# An antibody Fv against a DUF2007 domain-containing protein

The target is a DUF2007 domain-containing protein from Methylocystaceae.

Target sequence: MQEILRSNDAVLLSFVQATLTAEGVEHMVVDANMSVMQGSLGILAARVLVPDDQEARARRVLSESGIAHELRPPTP

Starting Fv, each chain numbered sequentially: VH: QVQLVQSGAEVKKPGSSVKVSCKASGGDFNKYIVSWVRQAPGQGLEWMGGIILLDGFANYAQKFQGRVTITADESTSTAYMELSSLRSEDTAVYYCARPRLRLRFRKQIWGQGTMVTVSS VL: DIQMTQSPSTLSASVGDRVTITCRASRDIYKLLAWYQQKPGKAPKLLIYLASKLQSGVPSRFSGSGSGTEFTLTISSLQPDDFATYYCQQYFYYLSWTFGGGTKVEIK

The predicted pose of the binder on its target:
């Protein structure tokens, strides 16, 4: 699973999920704060994860839909 | 074939509201986005807002904030646009549209348009 | 808000002419720009997306170019079917569109 986007913008997350669902790209959304120490700020951000073999497909679909600047750079 | 079918023409008085429907055929279509665009007679295209059908999140053009409400009913594959406090300047054809996508839905789909006339 | 300035507003041309329509964005929108054709009484028809990609079924005499803030729609040899109004449209932000003011292409 590769993280392609992280945001606390509910509308952006909704747009990403709707776009990937409509295009038949597998994905999941998880709370990014699950790995962060609780009690610091209380700000929750969600992570959008895709299977490794669908990462390029997901990035192409999303970048053409007007959110290329929101995508997390690929990890080496 | 996927189609967007809109409700019929309406004649409204100033100060009233109008609610236009946009019904989609096809299951995949109702899981995406519907955008609303209007066009006054002899004028250009004007985006009003849109809705993400998956969870009902809507966004509106600043000009229409406070007067427009866009909703959807996933069970009937229907989107709605309601414009309140109507004025004569709101006389226009109102369109719904589904944007194209890279892999699926490679055609942008438009409804046939709904004429809304606001007159005393 | 991203403003789209389209020029000219009206263009008179003859069949066979090369027609050029321009669109300027108030900020860098990369290549996230579309071009539409609209005839009276009809919904708009998508011609070009991603600034330069031709929509399926659109004649090859239509082409688009540009990136950033300046964009051009070109009709290489105007045909009778091409007398219509043309609009540019940005889709740089999700769920947010802006149309240009339109260019009416009329027969000379």
């Amino acid at each position: 699973m590769q993280e392609i986007l992280r945001s606390n913008d509910a509308v952006l997350l909704s747009f990403v999920q709707a776009t990937l669902t409509a295009e038949g790209v597998e994905h999941m959304v998880v709370d990014a704060n699950m790995s962060v120490m609780q009690g610091s700020l209380g700000i929750l951000a969600a992570r959008v994860l895709v299977p490794d073999d669908q990462e390029a497909r997901a990035r192409r679909v999303l970048s053409e839909s007007g959110i290329a600047h929101e995508l997390r750079p690929p990890t080496p | 074939q996927v189609q967007l079918v809109q409700s019929g023409a309406e004649v409204k008085k100033p100060g009233s509201s109008v609610k236009v429907s946009c019904k989609a055929s096809g299951g995949d279509f109702n899981k995406y986005i519907v955008s609303w665009v209007r066009q006054a007679p002899g004028q250009g295209l004007e985006w009003m807002g849109g809705i993400i059908l998956l969870d009902g999140f809507a966004n509106y053009a600043q000009k229409f904030q406070g007067r427009v409400t866009i909703t959807a009913d996933e069970s009937t594959s229907t989107a709605y646009m309601e414009l309140s406090s109507l004025r004569s300047e709101d006389t226009a054809v109102y369109y719904c549209a589904r944007p194209r996508l890279r892999l699926r839905f490679r055609k942008q789909i438009w409804g046939q348009g709904t004429m809304v006339t606001v007159s005393s | 808000d991203i403003q789209m300035t389209q020029s000219p507003s009206t263009l008179s041309a003859s069949v066979g002419d090369r027609v050029t329509i321009t669109c300027r964005a108030s900020r860098d929108i990369y290549k996230l720009l579309a071009w539409y054709q609209q005839k009276p009484g009809k919904a708009p028809k998508l011609l070009i997306y991603l600034a330069s990609k031709l929509q399926s079924g659109v004649p090859s005499r239509f082409s688009g170019s540009g990136s950033g803030t300046e964009f051009t729609l070109t009709i290489s040899s105007l045909q009778p079917d091409d007398f219509a109004t043309y609009y540019c449209q940005q889709y740089f932000y999700y769920l947010s569109w802006t149309f240009g003011g339109g260019t009416k292409v009329e027969i000379k």

All structures and binding effects described here are computed predictions, and none has been measured.

## The light-chain edge and the heavy-chain loops

Round 1 puts histidine in place of L:Tyr91 and arginine in place of L:Tyr93 (L: and H: mark the binder's light and heavy chains; target residues have no prefix). In CDR-L3, L:Tyr91 grazes Glu64, Ser65 and Gly66, while L:Tyr93 grazes Gly66. The pair ranks better and becomes the incumbent. Neither new residue holds a lasting contact, but the binder shifts: H:Leu101 reaches Phe15, H:Lys31 reaches Ala22 and H:Leu54 trades Gln17 for Thr21, while H:Tyr32 leaves Thr19 and Ala22. The benefit may come from this reseating.

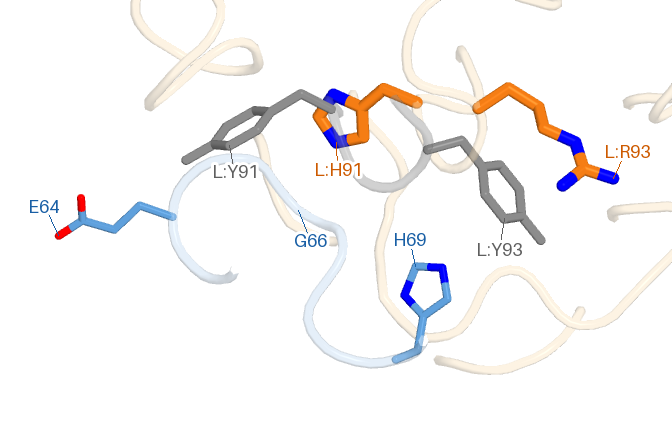
Histidine in place of L:Tyr91 and arginine in place of L:Tyr93 near Glu64, Gly66 and His69, with old side chains gray, new ones orange and target residues blue. These views use one predicted model apiece and draw its polar contacts as dashes; the description keeps to bonds found in a majority of the models.

Round 2 brings asparagine in place of H:Asp55, threonine in place of H:Pro99, arginine in place of L:Lys53 and glycine in place of L:Phe92. H:Asp55 hydrogen-bonds to Ser14, L:Phe92 rests against His69, and the others make no lasting contact. The calculation favors the set, which is carried forward. H:Asn55 keeps the hydrogen bond, the other new residues stay off the target, H:Ile52 gains Ala18 and H:Phe57 loses Ala10. A neutral amide may be cheaper to desolvate than a carboxylate, but no single mutation can be credited.

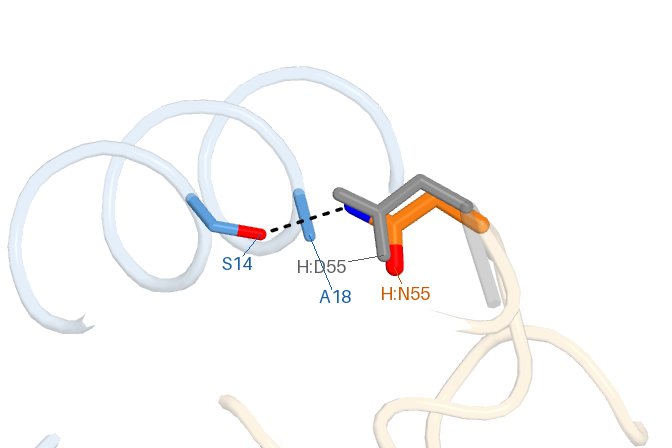
Asparagine in place of H:Asp55, with Ser14 and Ala18.

Round 3 tries histidine in place of H:Arg100, a CDR-H3 residue with no stable hold on the target. It ranks better and joins the incumbent. The histidine only brushes Glu23, while H:Asn59 loses Val11 and H:Leu103 loses Glu64. These contacts do not explain the gain.

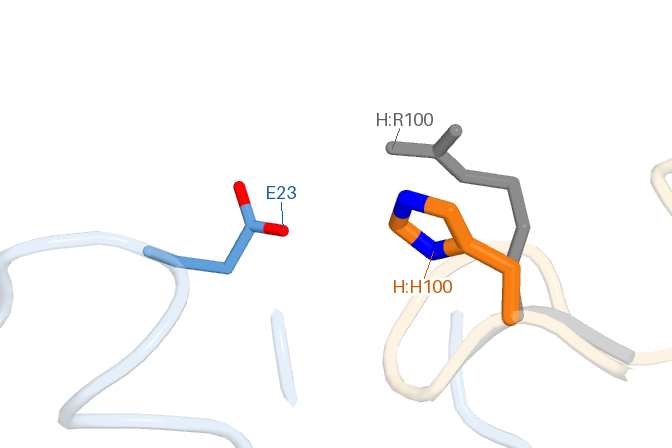
Histidine in place of H:Arg100, beside Glu23.

## The helix face around Phe15 and Ala22

Round 4 places leucine in place of H:Ile33, which lies against Phe15 from CDR-H1. The ranking is essentially unchanged, so isoleucine stays. Leucine meets the ring only lightly, suggesting some tolerance for a similarly sized aliphatic residue.

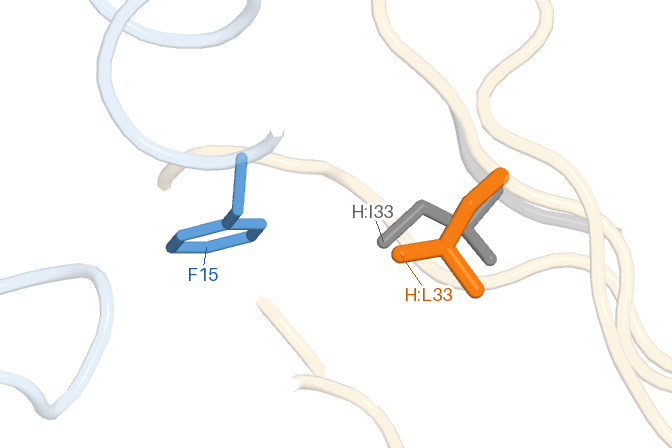
Leucine in place of H:Ile33, beside Phe15.

Round 5 combines alanine in place of H:Lys31, alanine in place of H:Leu54, aspartate in place of L:Tyr30 and tryptophan in place of L:Leu32. The old residues touch, respectively, Ala22; Ala18 and Thr21; His69; and Gly66. This design ranks far worse. The alanines hardly reach the helix, the aspartate lets go of His69, and the tryptophan keeps Gly66. A salt bridge that L:Arg93 makes with Glu70 in the incumbent also disappears. Lost packing at several sites is a plausible cause.

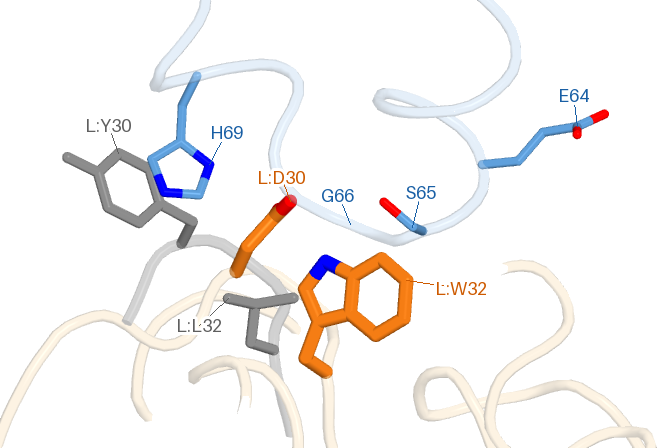
Tryptophan in place of L:Leu32 and aspartate in place of L:Tyr30, with Glu64, Ser65, Gly66 and His69.

Round 6 introduces arginine in place of H:Leu101, which nestles against Phe15, Ala18 and Thr19, and glutamine in place of L:Arg93, the partner of Glu70. The calculation strongly disfavors the pair. No reliable bound arrangement emerges, so new contacts cannot be read. A long, charged side chain probably suits that largely nonpolar patch poorly, though removing the salt bridge may contribute.

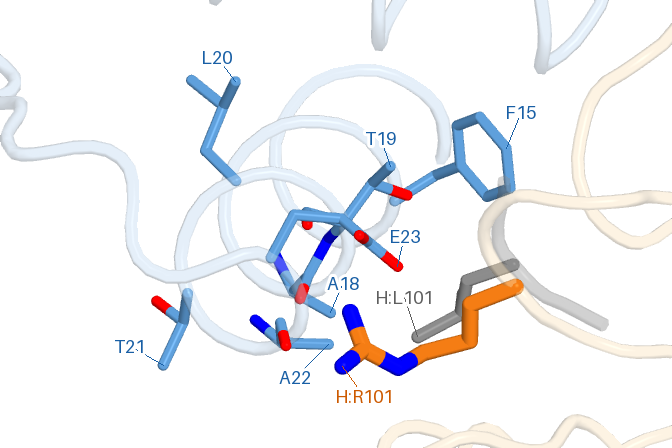
Arginine in place of H:Leu101, overlaid on the incumbent's pose beside the stretch from Phe15 to Glu23.

Round 7 tests tyrosine in place of H:Lys31, the neighbor of Ala22. It ranks worse. Tyrosine still meets Ala22, and elsewhere H:Phe57 gains Ala10, H:Asn59 gains Val11 and L:Arg93 pairs with Asp9. The contacts offer no clear reason, and they show that more touching need not improve a prediction.

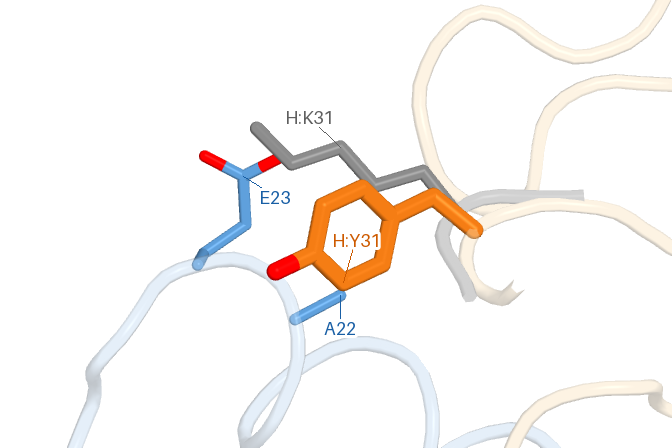
Tyrosine in place of H:Lys31, near Ala22 and Glu23.

## The Val11 end and the surrounding loops

Round 8 uses glutamate in place of H:Phe57, which covers Val11 and Ser14 from CDR-H2, and leucine in place of the salt-bridging L:Arg93. The result ranks far worse. The binder adopts a different pose, with the glutamate off the target and the leucine against Ala10 and Val11. Losing both an aromatic cover and a charge pair likely undermines the earlier arrangement.

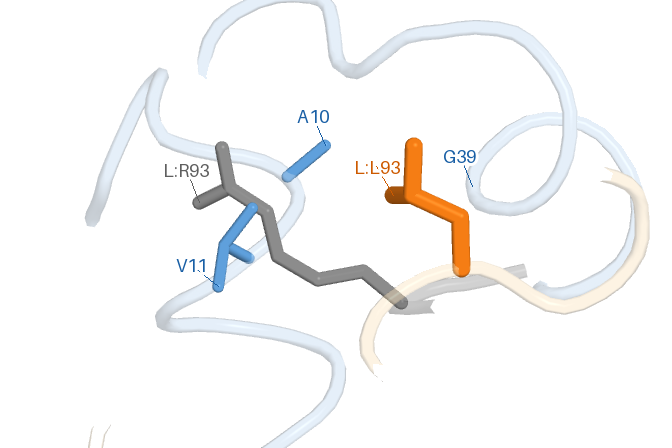
Leucine in place of L:Arg93, with the old binder overlaid on the new pose near Ala10, Val11 and Gly39.

Round 9 has phenylalanine in place of H:Asn30, which skims Ala22, and glycine in place of L:Tyr94, which lies across Val11, Leu12 and Phe15. The calculation rates it about level with the incumbent, which is retained. The phenylalanine finds no lasting partner and the glycine only skims Phe15. New contacts of H:Asn59 with Val11, L:Leu32 with His69 and L:Arg93 with Asp9 may compensate for the missing ring.

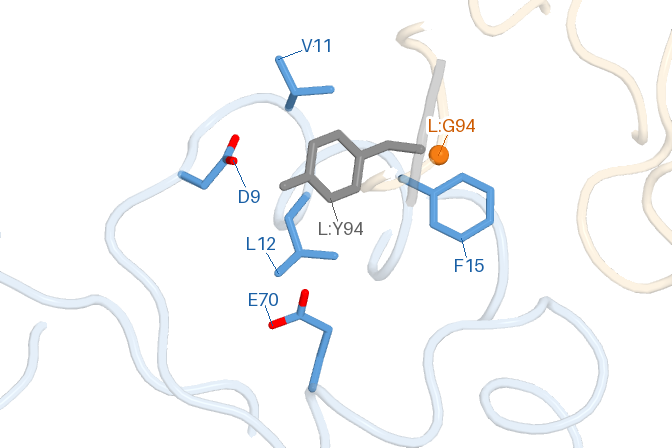
Glycine in place of L:Tyr94, with Asp9, Val11, Leu12, Phe15 and Glu70.

Round 10 sets leucine in place of H:His100, at the fringe of Glu23. This mutation is disfavored. Leucine makes no lasting contact, H:Arg104 loses its packing against Ser65, and L:Arg93 gains a salt bridge with Asp9. Since histidine outranks both arginine and leucine while scarcely meeting the target, it may act by shaping CDR-H3.

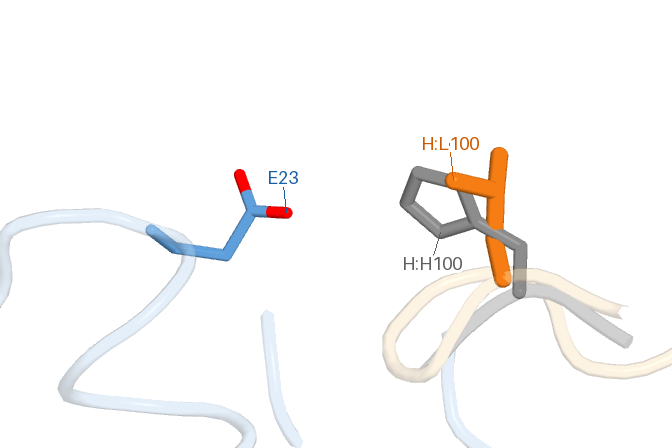
Leucine in place of H:His100, near Glu23.

Round 11 pairs tryptophan in place of H:Ile33, next to Phe15, with methionine in place of L:Leu32, next to Gly66. The design ranks worse. Methionine keeps Gly66, but tryptophan does not hold Phe15. H:Ile52 also loses that ring, and H:Asn55 loses its bond to Ser14. L:Arg93 switches from Glu70 to Asp9, and L:Tyr94 hydrogen-bonds to His69. Because leucine is tolerated at H:33, the indole's bulk may be displacing CDR-H2, although methionine's share is unknown.

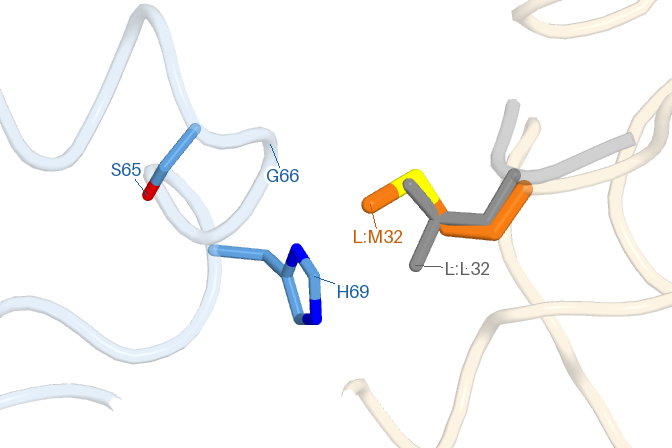
Methionine in place of L:Leu32, with Ser65, Gly66 and His69.

## CDR-H3 and its neighbors

Round 12 again takes arginine in place of H:Leu101 and glutamine in place of L:Arg93, adding methionine in place of L:Tyr94 and tyrosine in place of L:Leu95. H:Leu101 sits on Phe15, Ala18 and Thr19; L:Arg93 pairs with Glu70; L:Tyr94 covers Val11, Leu12 and Phe15; and L:Leu95 meets Val11. The combination is strongly disfavored. As in round 6, the complex cannot be modelled with confidence, so the shared mutations are the likely cause.

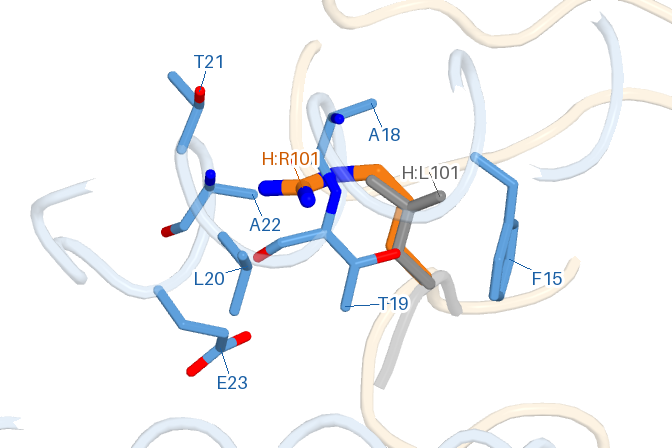
Arginine in place of H:Leu101, superimposed on the incumbent's pose along Phe15 to Glu23.

Round 13 makes one mutation, proline in place of H:Leu101, at the same Phe15, Ala18 and Thr19 patch. It ranks far worse. Proline retains only Thr19, and the L:Arg93 bridge to Glu70 breaks. Its ring probably lacks leucine's reach and may also constrain the loop.

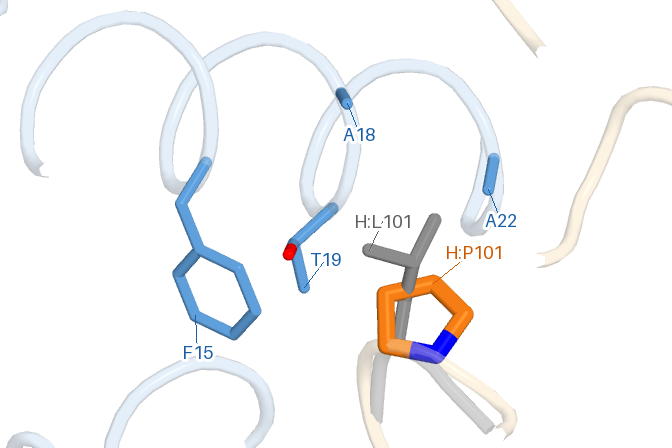
Proline in place of H:Leu101, with Phe15, Ala18, Thr19 and Ala22.

Round 14 puts asparagine in place of H:Arg102 and tyrosine in place of H:Arg104. H:Arg102 forms salt bridges with Glu23 and Glu64, leans on Val61 and makes a backbone-to-backbone hydrogen bond with Ser65. H:Arg104 lies against Phe15 and Ser65 and bonds to the latter's backbone. The calculation disfavors the pair. Both new residues settle on Glu64, the asparagine with a hydrogen bond. H:Leu101 and H:Leu103 gain backbone bonds to Ser65 and Glu64 respectively, but H:Leu101 leaves Ala18 and Thr19. Neutral hydrogen bonds apparently cannot replace the lost charge pairing and packing.

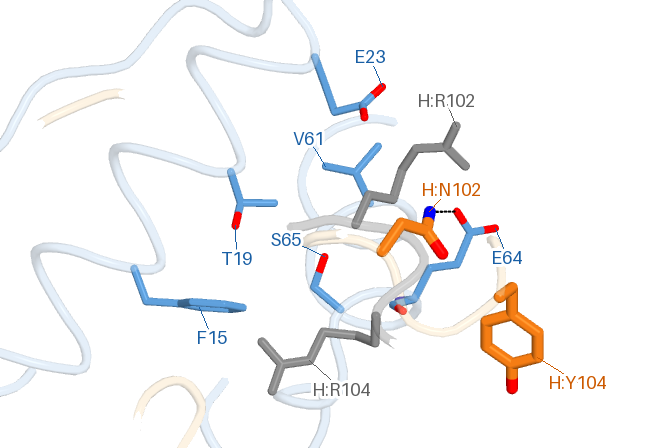
Asparagine in place of H:Arg102 and tyrosine in place of H:Arg104, with Phe15, Thr19, Glu23, Val61, Glu64 and Ser65.

Round 15 tries serine in place of H:Leu101, again facing Phe15, Ala18 and Thr19. The design ranks far worse. Serine keeps only Thr19, L:Arg93 loses Glu70, and L:Tyr94 leaves Val11 while bonding to His69. Serine lacks proline's backbone restriction, so missing hydrophobic bulk is the simpler explanation for both results.

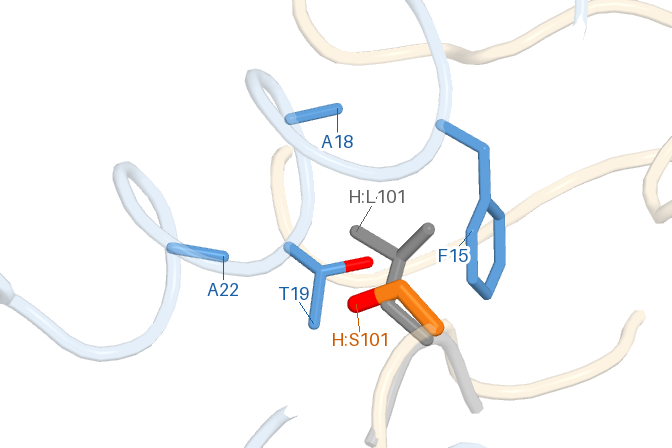
Serine in place of H:Leu101, with Phe15, Ala18, Thr19 and Ala22.

Round 16 combines valine in place of H:Ile52, which touches Ser14, Phe15 and Ala18, with isoleucine in place of H:Leu101, on Phe15, Ala18 and Thr19. The calculation strongly disfavors it. Isoleucine keeps leucine's partners, whereas valine only grazes Ala18. L:Arg93 moves from Glu70 to Asp9, and L:Tyr94 trades Val11 for a bond to His69. The shorter valine may leave a gap, but isoleucine's different branching could also matter.

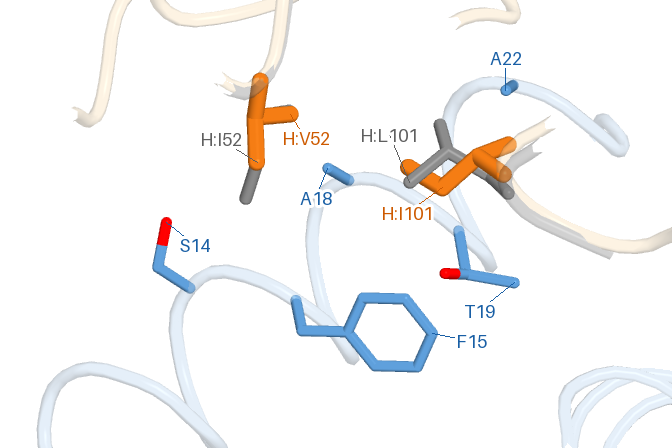
Isoleucine in place of H:Leu101 and valine in place of H:Ile52, with Ser14, Phe15, Ala18, Thr19 and Ala22.

Round 17 brings glycine in place of H:Arg106, which has no lasting target contact, and tyrosine in place of L:Arg93, paired with Glu70. It ranks worse. Neither replacement engages the target. The lost salt bridge is the visible cost, though glycine might also loosen CDR-H3.

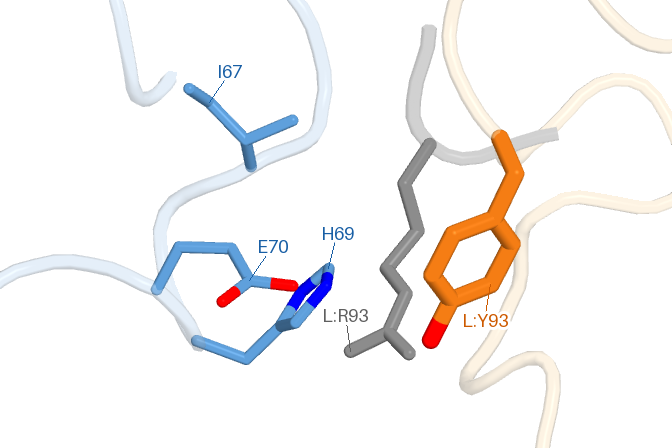
Tyrosine in place of L:Arg93, near Ile67, His69 and Glu70.

## The whole interface

The best design is the incumbent from round 3, carrying H:Asn55, H:Thr99, H:His100, L:Arg53, L:His91, L:Gly92 and L:Arg93. It ranks far better than the start, and its predicted interface is moderately confident.

Its sequence: VH: QVQLVQSGAEVKKPGSSVKVSCKASGGDFNKYIVSWVRQAPGQGLEWMGGIILLNGFANYAQKFQGRVTITADESTSTAYMELSSLRSEDTAVYYCARTHLRLRFRKQIWGQGTMVTVSS VL: DIQMTQSPSTLSASVGDRVTITCRASRDIYKLLAWYQQKPGKAPKLLIYLASRLQSGVPSRFSGSGSGTEFTLTISSLQPDDFATYYCQQHGRYLSWTFGGGTKVEIK

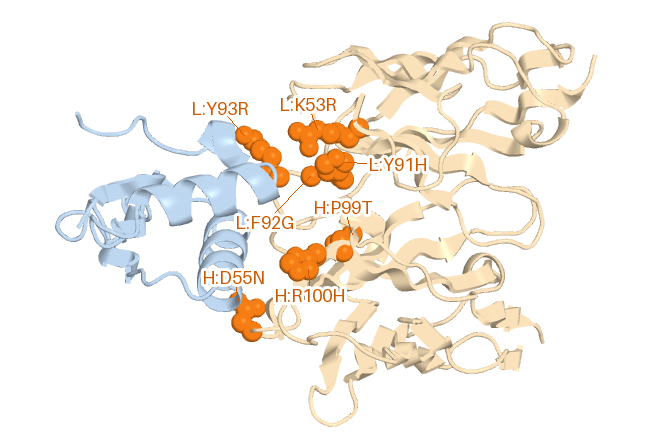
The whole final complex, with the target pale blue, the binder pale orange and side chains that differ from the start as orange spheres.

The predictions favor close hydrophobic packing along the helix face from Val11 to Ala22, centered on Phe15. Leucine at H:101 has the clearest support, since proline and serine each rank far worse alone. Evidence from combined mutations also favors isoleucine at H:52, leucine at H:54 and phenylalanine at H:57. H:33 accepts isoleucine or leucine, H:Asn55 supplies a hydrogen bond to Ser14, and L:Tyr94 appears less essential than its contacts suggest.

Around that core, the predictions favor arginines: H:Arg102 for Glu23 and Glu64, H:Arg104 for the Ser65 backbone, and L:Arg93 for Glu70, although none is tested alone. Histidine is preferred at H:100, and lysine over tyrosine at H:31, for reasons the contacts leave open. The changes to avoid, by these calculations, are shortening or charging the central hydrophobic residues, crowding H:33 with a large ring, and removing the positive charges that face the target's glutamates.